The starting design is a 68-residue minibinder modelled against hydrophobic surface binding protein A from Aspergillus.

Target: MLAKPLVTLLLATSASATRLQQRDAVTVLVDLYGIETDITALSTTLDSFDGTLNGAVNVEYAEIDLENGLNKAINDAIASDTFAAASSTRVTTSVTGLEPDILSILDKLVDNKAGFTSAGVVSIVLANLHSLQNLTDTLSVEIQAKVTATDKATIAAGTVGVDSAYASAIEAFS

Starting design: MFTKKQKKELRKLVKEAMKEAGSKDYEAFNKIDWENINNYTLVLDLDHGGYFYIFDKDAELHLFFKVQ

Backbone model:
């Protein structure tokens, strides 16, 4: 493990007090960065997808990791109090920053339809698209409940393009 | 909460870990108010390959780098 002395110090002081409202927003932000990591891993996996069943299994593992990241963010958003205005801005910027990356992985899934067909897993990809759509929409709703009215409007406006992209991808696999 | 001695140790260990990770965000490191580091939120997230974060009181990210 790199940075073992730093990790040891941080673990030794984990009982230190922190502000609860600040902690809620930071928890959600770290979850959103984790989702970005999961999207990047899925994107890289799709770039390497070879149309084989083994390749499709790797895509499925990366998709499951993304679902787990989305679920964690949803649960942490539900558990959170409303964000202070500055924290609301930071969370909203992170949410809207994910949108192009979501559009990109949906495009890559569609671009690989022939490979998924060859691997015999089109029905699985379709089920995954429905799950990701549901989780993405749920996360958006739960974050909108915790941000300022201005930021709620920003997030709601961004979901239009994302919802359209999910609908298009689902149609392509139907 | 970090004590005064722990704050000095923390600053050293973060700088060493930053160098080990190949991070070159020295301007960001130097802008952190290390004497008042207890006003920041420090996060260690090991679930995504291990990242360390420093957020300020307004949840603005100041420094982050890989620790694994």
């Amino acid at each position: 493990m790199l940075a073992k002395p730093l990790v040891t110090l941080l673990l030794a002081t984990s009982a230190s007090a922190t502000r609860l409202q600040q902690r809620d927003a930071v928890t959600v932000l770290v979850d959103l960065y984790g989702i970005e990591t999961d999207i990047t891993a899925l994107s890289t996996t799709l770039d390497s997808f070879d149309g084989t069943l083994n390749g499709a299994v790797n895509v499925e593992y990366a998709e499951i990791d993304l679902e787990n990241g989305l679920n964690k963010a949803i649960n942490d958003a539900i558990a959170s109090d409303t964000f202070a205005a500055a924290s609301s801005t930071r969370v909203t910027t992170s949410v809207t920053g994910l949108e192009p990356d979501i559009l990109s992985i949906l495009d890559k899934l569609v671009d690989n339809k022939a490979g998924f067909t060859s691997a015999g897993v089109v029905s699985i990809v379709l089920a995954n698209l429905h799950s990701l759509q549901n989780l993405t929409d749920t996360l958006s709703v739960e974050i909108q409940a915790k941000v300022t009215a201005t930021d709620k409007a920003t997030i709601a406006a961004g979901t239009v393009g994302v919802d359209s992209a999910y609908a298009s991808a689902i149609e392509a696999f139907s | 909460m970090f004590t005064k001695k722990q704050k000095k140790e923390l600053r050293k260990l973060v700088k060493e870990a930053m160098k080990e990770a190949g991070s070159k965000d020295y301007e960001a490191f130097n802008k952190i108010d290390w004497e008042n580091i207890n006003n920041y939120t420090l996060v260690l997230d090991l679930d995504h390959g291990g990242y360390f974060y420093i957020f300020d009181k307004d949840a603005e990210l100041h420094l982050f780098f890989k620790v694994q």

The binder's first helix lies along the target's L2, A3, P5, L6 and L9. Its strands cover a mostly helical, nonpolar surface that includes the target's V7, L10, V26, L29, V30 and Y33. A binder loop reaches the target's A86 and S87, and its E60 forms a salt bridge with the target's R90. All structures and outcomes here are computed predictions, and none has been measured. Each round is compared with the reference, the best design up to that point.

In round 1, the L13I variant looks like neither a better nor a worse binder than the reference in the prediction. Isoleucine, in the first helix, meets the target's P5, L6 and L9 just as leucine does, although nearby binder residues lose contact with the target's A3 and L6. The patch seems to accept either nonpolar shape. Leucine stays.

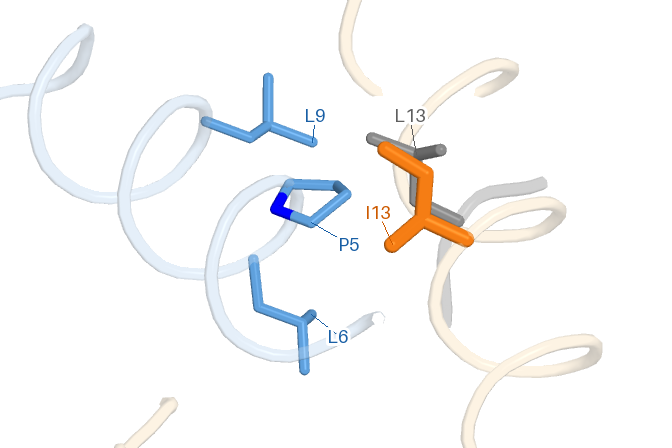
L13I beside the target's P5, L6 and L9, with the old side chain gray, the new one orange and target residues blue. Only one of the repeated predictions is pictured each time, with dashes for its possible hydrogen bonds; a bond that most other predictions lack is treated as absent in the text.

With Y53S in round 2, the binder is expected to bind less tightly. The tyrosine, on the second strand, rests against the target's V30 and Y33, and with serine the complex cannot be modelled reliably. A small polar group probably cannot cover the surface that the ring buries, so tyrosine is retained.

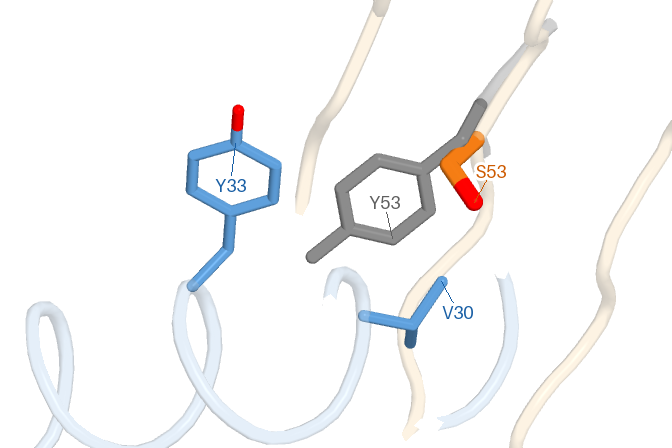
Y53S with the target's V30 and Y33.

If we introduce A17W in round 3, the prediction is steady binding. In the first helix, alanine touches the target's A3 and L6, while tryptophan touches only L6. The binder's F2 gains the target's L9, but its L13 and E20 lose contacts. The bulk appears to redistribute the packing without improving it, and the change is set aside.

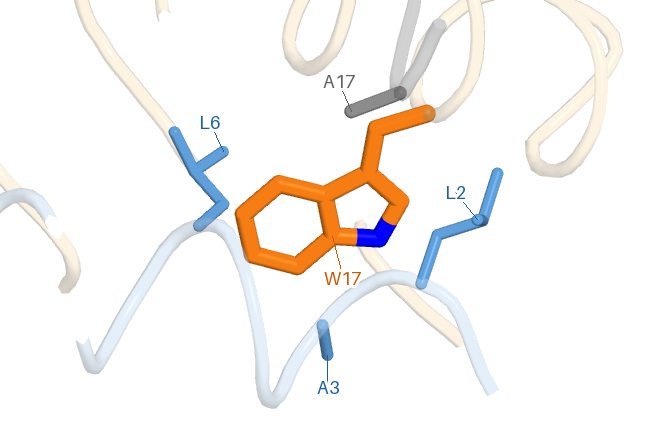
A17W with the target's L2, A3 and L6.

In round 4, D58N is predicted to be neutral for binding. Both side chains at this loop position lie against the target's A86, and the binder's V67 picks up the target's V7. Asparagine keeps aspartate's shape without its charge, suggesting that the charge matters little here. The reference stands.

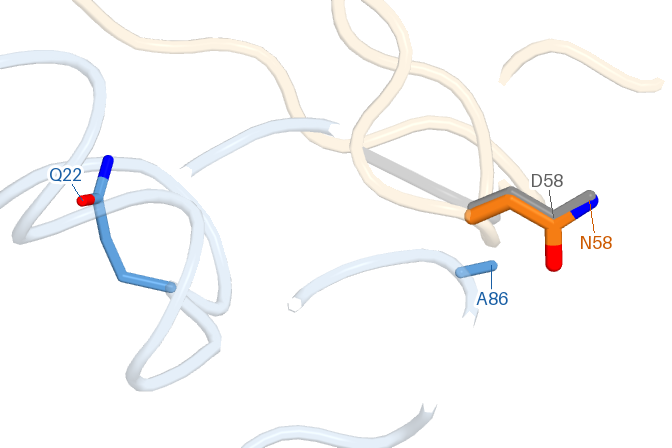
D58N with the target's Q22 and A86.

The F52W variant of round 5 looks, by computation, like a worse binder than the reference. Phenylalanine on the second strand sits against the target's L6 and L10, whereas the tryptophan variant finds no dependable placement. The larger ring may not fit between these helix side chains, and phenylalanine remains.

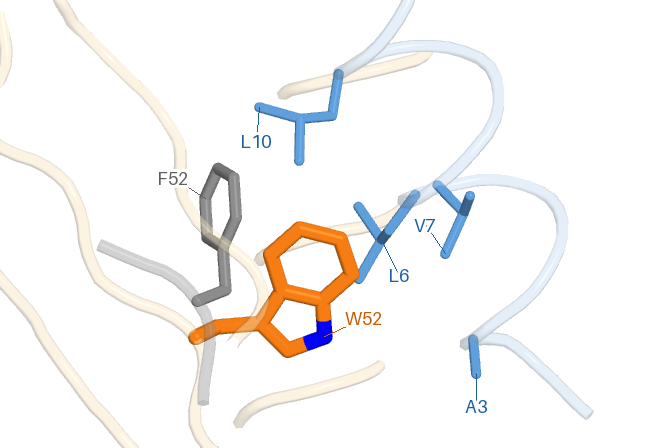
F52W with the target's A3, L6, V7 and L10.

With T41D in round 6, the binder is expected to bind far more tightly. Aspartate on the first strand touches the target's V26, as threonine does. Elsewhere the binder's F2 gains the target's L9, while its A17 and E20 let go of the target's A3. These shifts hardly explain so large a gain. The target's R19 and R23 are nearby, so charge attraction is a plausible cause. This variant becomes the reference.

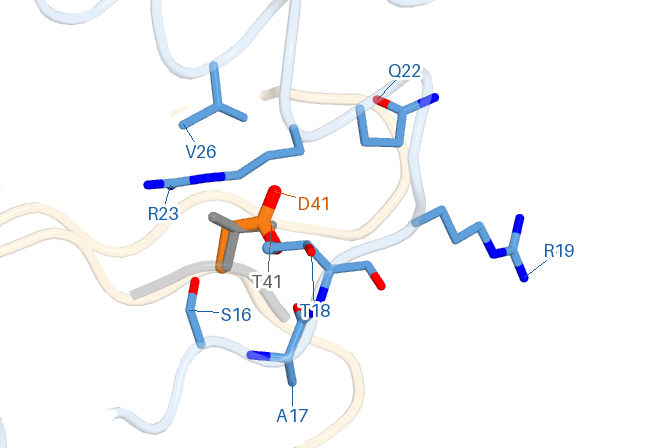
T41D with target residues including R19, Q22, R23 and V26.

If we introduce L13E+N38K+E60N in round 7, the prediction is much looser binding. Glutamate puts a charge against the target's nonpolar P5, L6 and L9. Lysine, at a loop position previously clear of the target, grazes the target's L20. Asparagine reduces the salt bridge with the target's R90 to a hydrogen bond. Any of these could be costly, and none is kept.

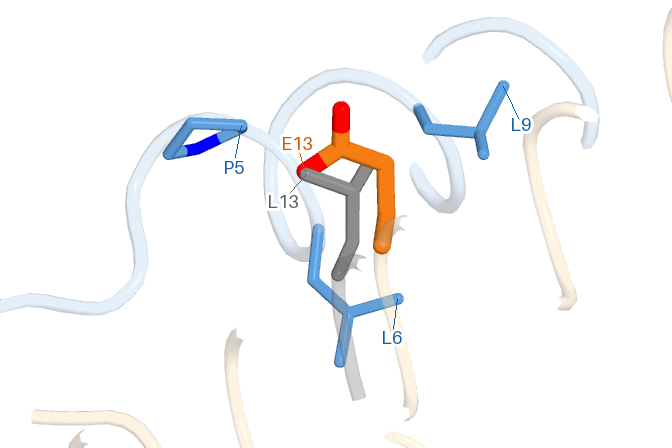
L13E with the target's P5, L6 and L9.

In round 8, N39S+V43W+L44F is predicted to be strongly unfavorable for binding. The binder's N39, in a loop, has no lasting hold on the target, but its V43 and L44, on the first strand, meet the target's V30 and V7 respectively. The variant yields no trustworthy complex. Crowding by the larger rings is a reasonable guess, though the changes cannot be separated. All are dropped.

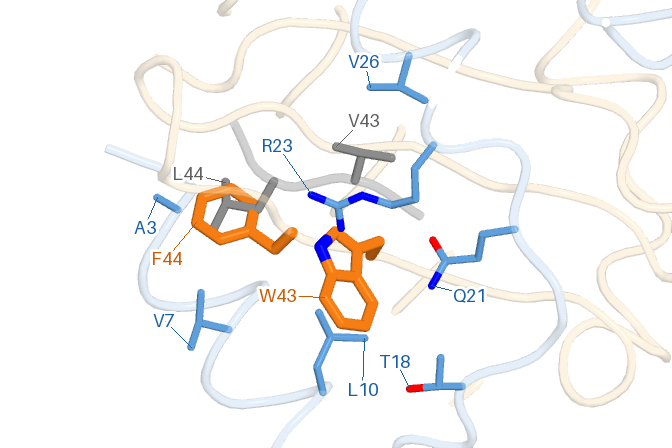
V43W+L44F with target residues including V7, L10, R23 and V26.

The E20N+G50P+Q68N variant of round 9 is modelled as a worse binder than the reference. None of the original residues, one in the first helix and the others in loops, consistently touches the target. The new N68 forms backbone hydrogen bonds with the target's L2 and A3, while the binder's H48 loses its packing against the target's D38. Proline may strain the loop near H48, but the contacts leave the cause open. The reference is unchanged.

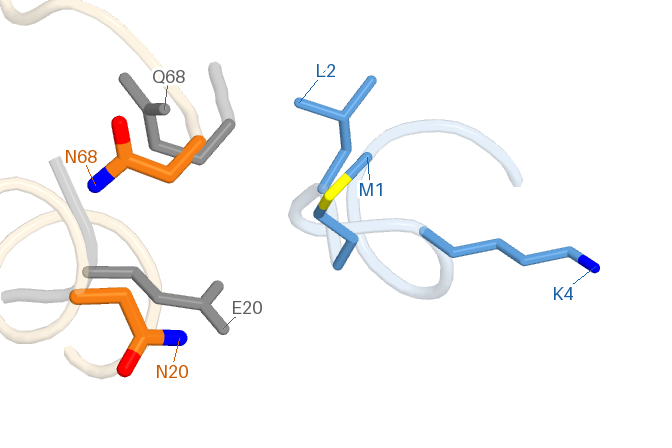
Q68N+E20N with the target's M1, L2 and K4.

With L10I+E20R+D58E in round 10, the binder is expected to bind far less tightly. In the reference, the binder's L10 meets the target's L9, its D58 meets the target's A86, and its E20 has no stable partner. No convincing arrangement emerges for the variant, so we cannot tell whether altered branching, reversed charge or a longer acid is responsible. The set is discarded.

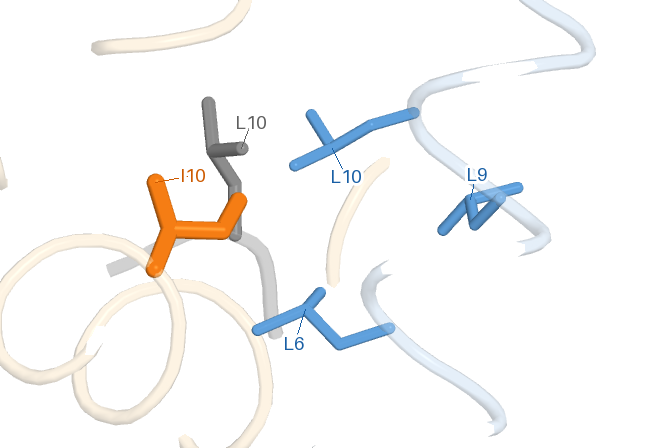
L10I with the target's L6, L9 and L10.

If we introduce N38Y in round 11, the prediction is much looser binding. Asparagine stays clear of the target, and tyrosine only brushes the target's Q21. The binder's F2 and E60 lose their packing against the target's L9 and R90. Since lysine here also belongs to a much poorer variant, this loop may need asparagine's small size or backbone preferences. Asparagine stays.

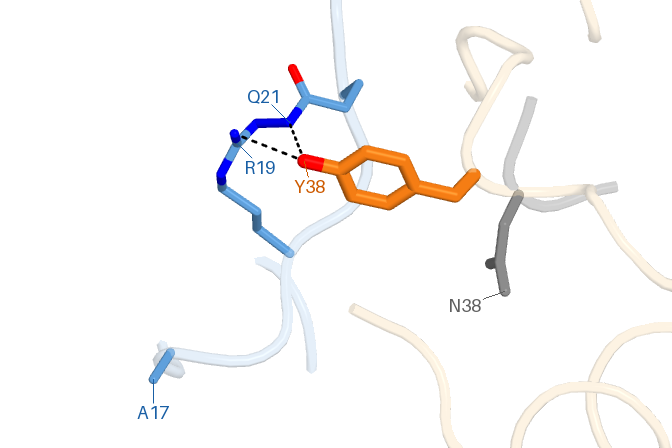
N38Y with the target's A17, R19 and Q21.

In round 12, L13R+K57Y+D58L is predicted to be strongly unfavorable for binding. The original residues touch the target's P5, L6 and L9, its Q22 (lightly), and its A86, respectively. The variant has no reliable docked structure. As in round 7, a charge at binder position 13 faces a nonpolar patch, but the loop changes could equally be at fault. None is carried forward.

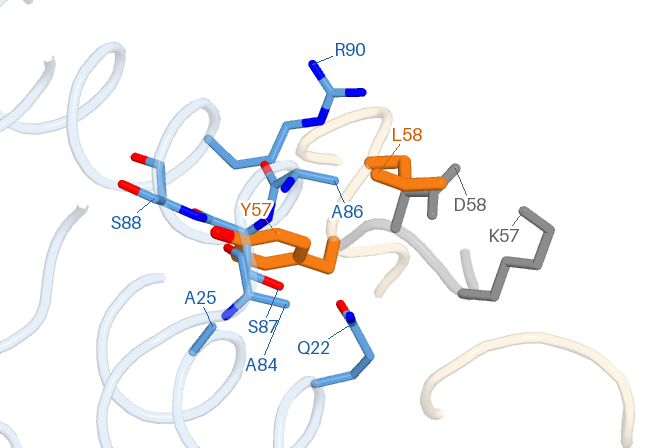
K57Y+D58L, laid onto the earlier design's pose, with target residues including Q22, A86, S87 and R90.

The F64R variant of round 13 looks, in the prediction, like a better binder than the reference. Phenylalanine on the third strand makes no regular contact, whereas arginine reaches the target's Y33. Its long, positively charged side chain suits an aromatic partner, which may explain the gain. The binder's A17, E20 and F65 regain contacts with the target's A3 and L6, while its F2, H48 and F55 give some up. F64R joins T41D in the reference.

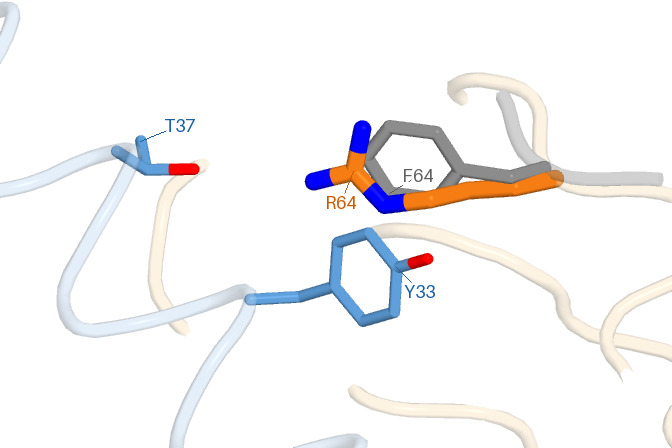
F64R with the target's Y33 and T37.

With H48G+A59V+E60N in round 14, the binder is expected to bind less tightly. All these positions lie in loops. Glycine gives up histidine's packing against the target's G34 and T37 and its hydrogen bond to the target's D38. Valine trades alanine's contact with the target's S87 for glancing ones with V26, L29, S87 and R90. Asparagine again forfeits the salt bridge to the target's R90. These losses plausibly add up, and the changes are rejected.

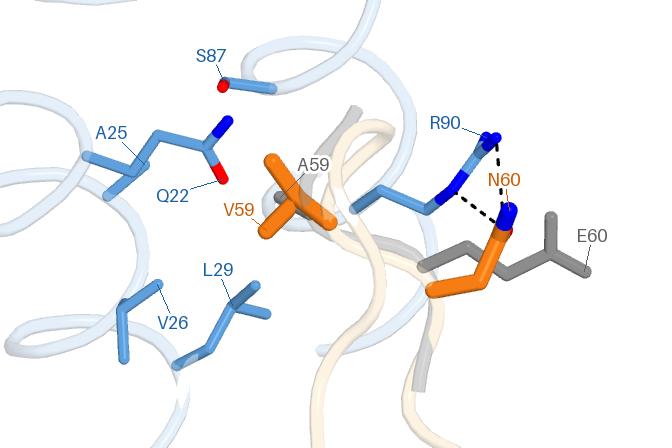
A59V+E60N with target residues including V26, L29, S87 and R90.

If we introduce L13I+S23D+L42V in round 15, the prediction is tighter binding. Isoleucine holds the target's P5 and L6 but releases L9. The binder's loop position 23 stays off the target, and its strand position 42 skims the target's L10 before and after. Contacts rearrange: the binder's F2, Q6 and A17 gain the target's L10, L9 and L2 respectively, while its V14 and A17 leave the target's L6, and A17 also leaves A3. L13I alone is neutral in round 1, on a different background, so no single change can be credited. All enter the reference.

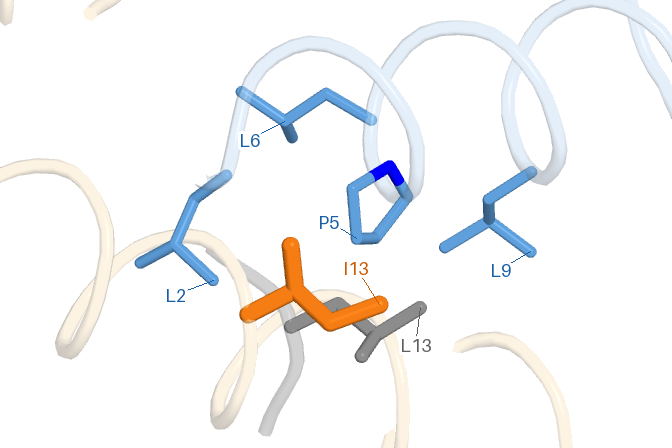
L13I with the target's L2, P5, L6 and L9.

In round 16, D56W is predicted to be strongly unfavorable for binding. The aspartate's backbone hydrogen-bonds to the target's R23, while tryptophan makes no sustained contact. The binder's K57 loses its own bond to that arginine, and its V43 and R64 lose the target's Q22 and T37. Aspartate often stabilizes turns, so the bulky replacement may reshape this loop. Aspartate is retained.

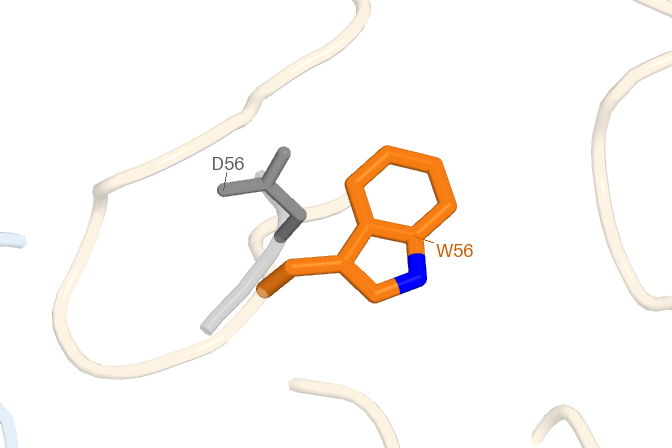
D56W, with no target residue close enough to be drawn.

The E16I variant of round 17 is modelled as neither a better nor a worse binder than the reference. Isoleucine in the first helix settles against the target's L2, which glutamate only grazes, but the binder's F55 loses the target's Y33. Extra nonpolar contact at this edge seems to bring no net benefit, and glutamate stays.

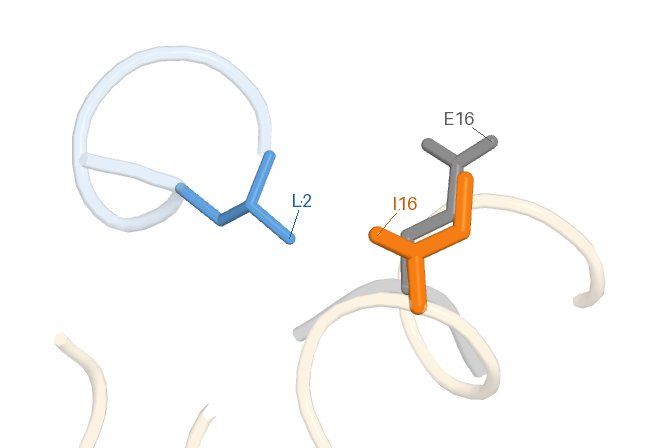
E16I with the target's L2.

With D45V in round 18, the binder is expected to bind less tightly. Although valine is nonpolar, it makes weaker contact from the first strand with the target's V30 than aspartate does. Hydrogen bonds from the binder's H48 to the target's G34, and from its K57 to the target's R23, also disappear. Aspartate may help position the neighboring loop, and it is kept.

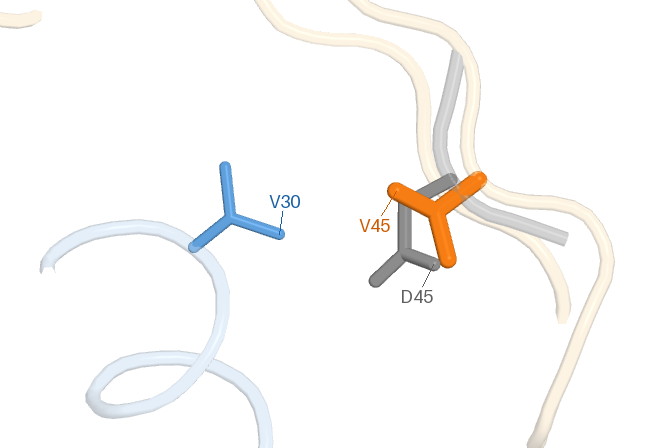
D45V with the target's V30.

The best design overall is the round 15 variant, carrying L13I+S23D+T41D+L42V+F64R. It is predicted to bind far better than the start, with a confidently modelled interface.

Final design: MFTKKQKKELRKIVKEAMKEAGDKDYEAFNKIDWENINNYDVVLDLDHGGYFYIFDKDAELHLRFKVQ

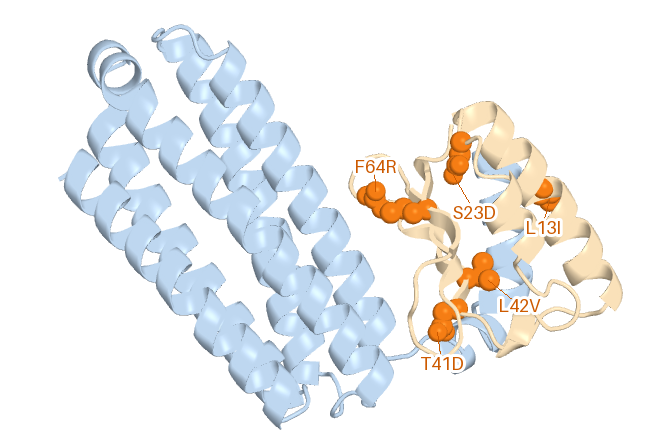
The whole final complex, with the target pale blue, the binder pale orange and the side chains that differ from the start as orange spheres.

Against this target, the predictions favor a nonpolar core with well-placed polar partners around it. The target's stretch from L2 to L10 is covered by the binder's F2, L10, I13, A17, L44 and F52. Position 13 accepts leucine or isoleucine, and phenylalanine is preferred to tryptophan at 52. The target's V26, L29, V30 and Y33 are covered by the binder's aromatic Y53 and F55, with the tyrosine tested directly.

The largest predicted gain comes from aspartate at binder position 41, which in the final model forms a salt bridge and a backbone hydrogen bond with the target's R23. Arginine at 64 is also favored, lying against the target's Y33 and hydrogen-bonding to T37. The binder's N38, D45 and D56 appear worth preserving, as, less certainly, do its H48 by the target's D38 and its E60 by the target's R90.

The predictions discourage shrinking Y53 to serine, placing large rings at binder positions 38 or 56, and replacing D45 with valine. Charge at 13 and added bulk at 43 and 44 are suspect, though tested only in combination. No single change that adds nonpolar surface improves predicted binding.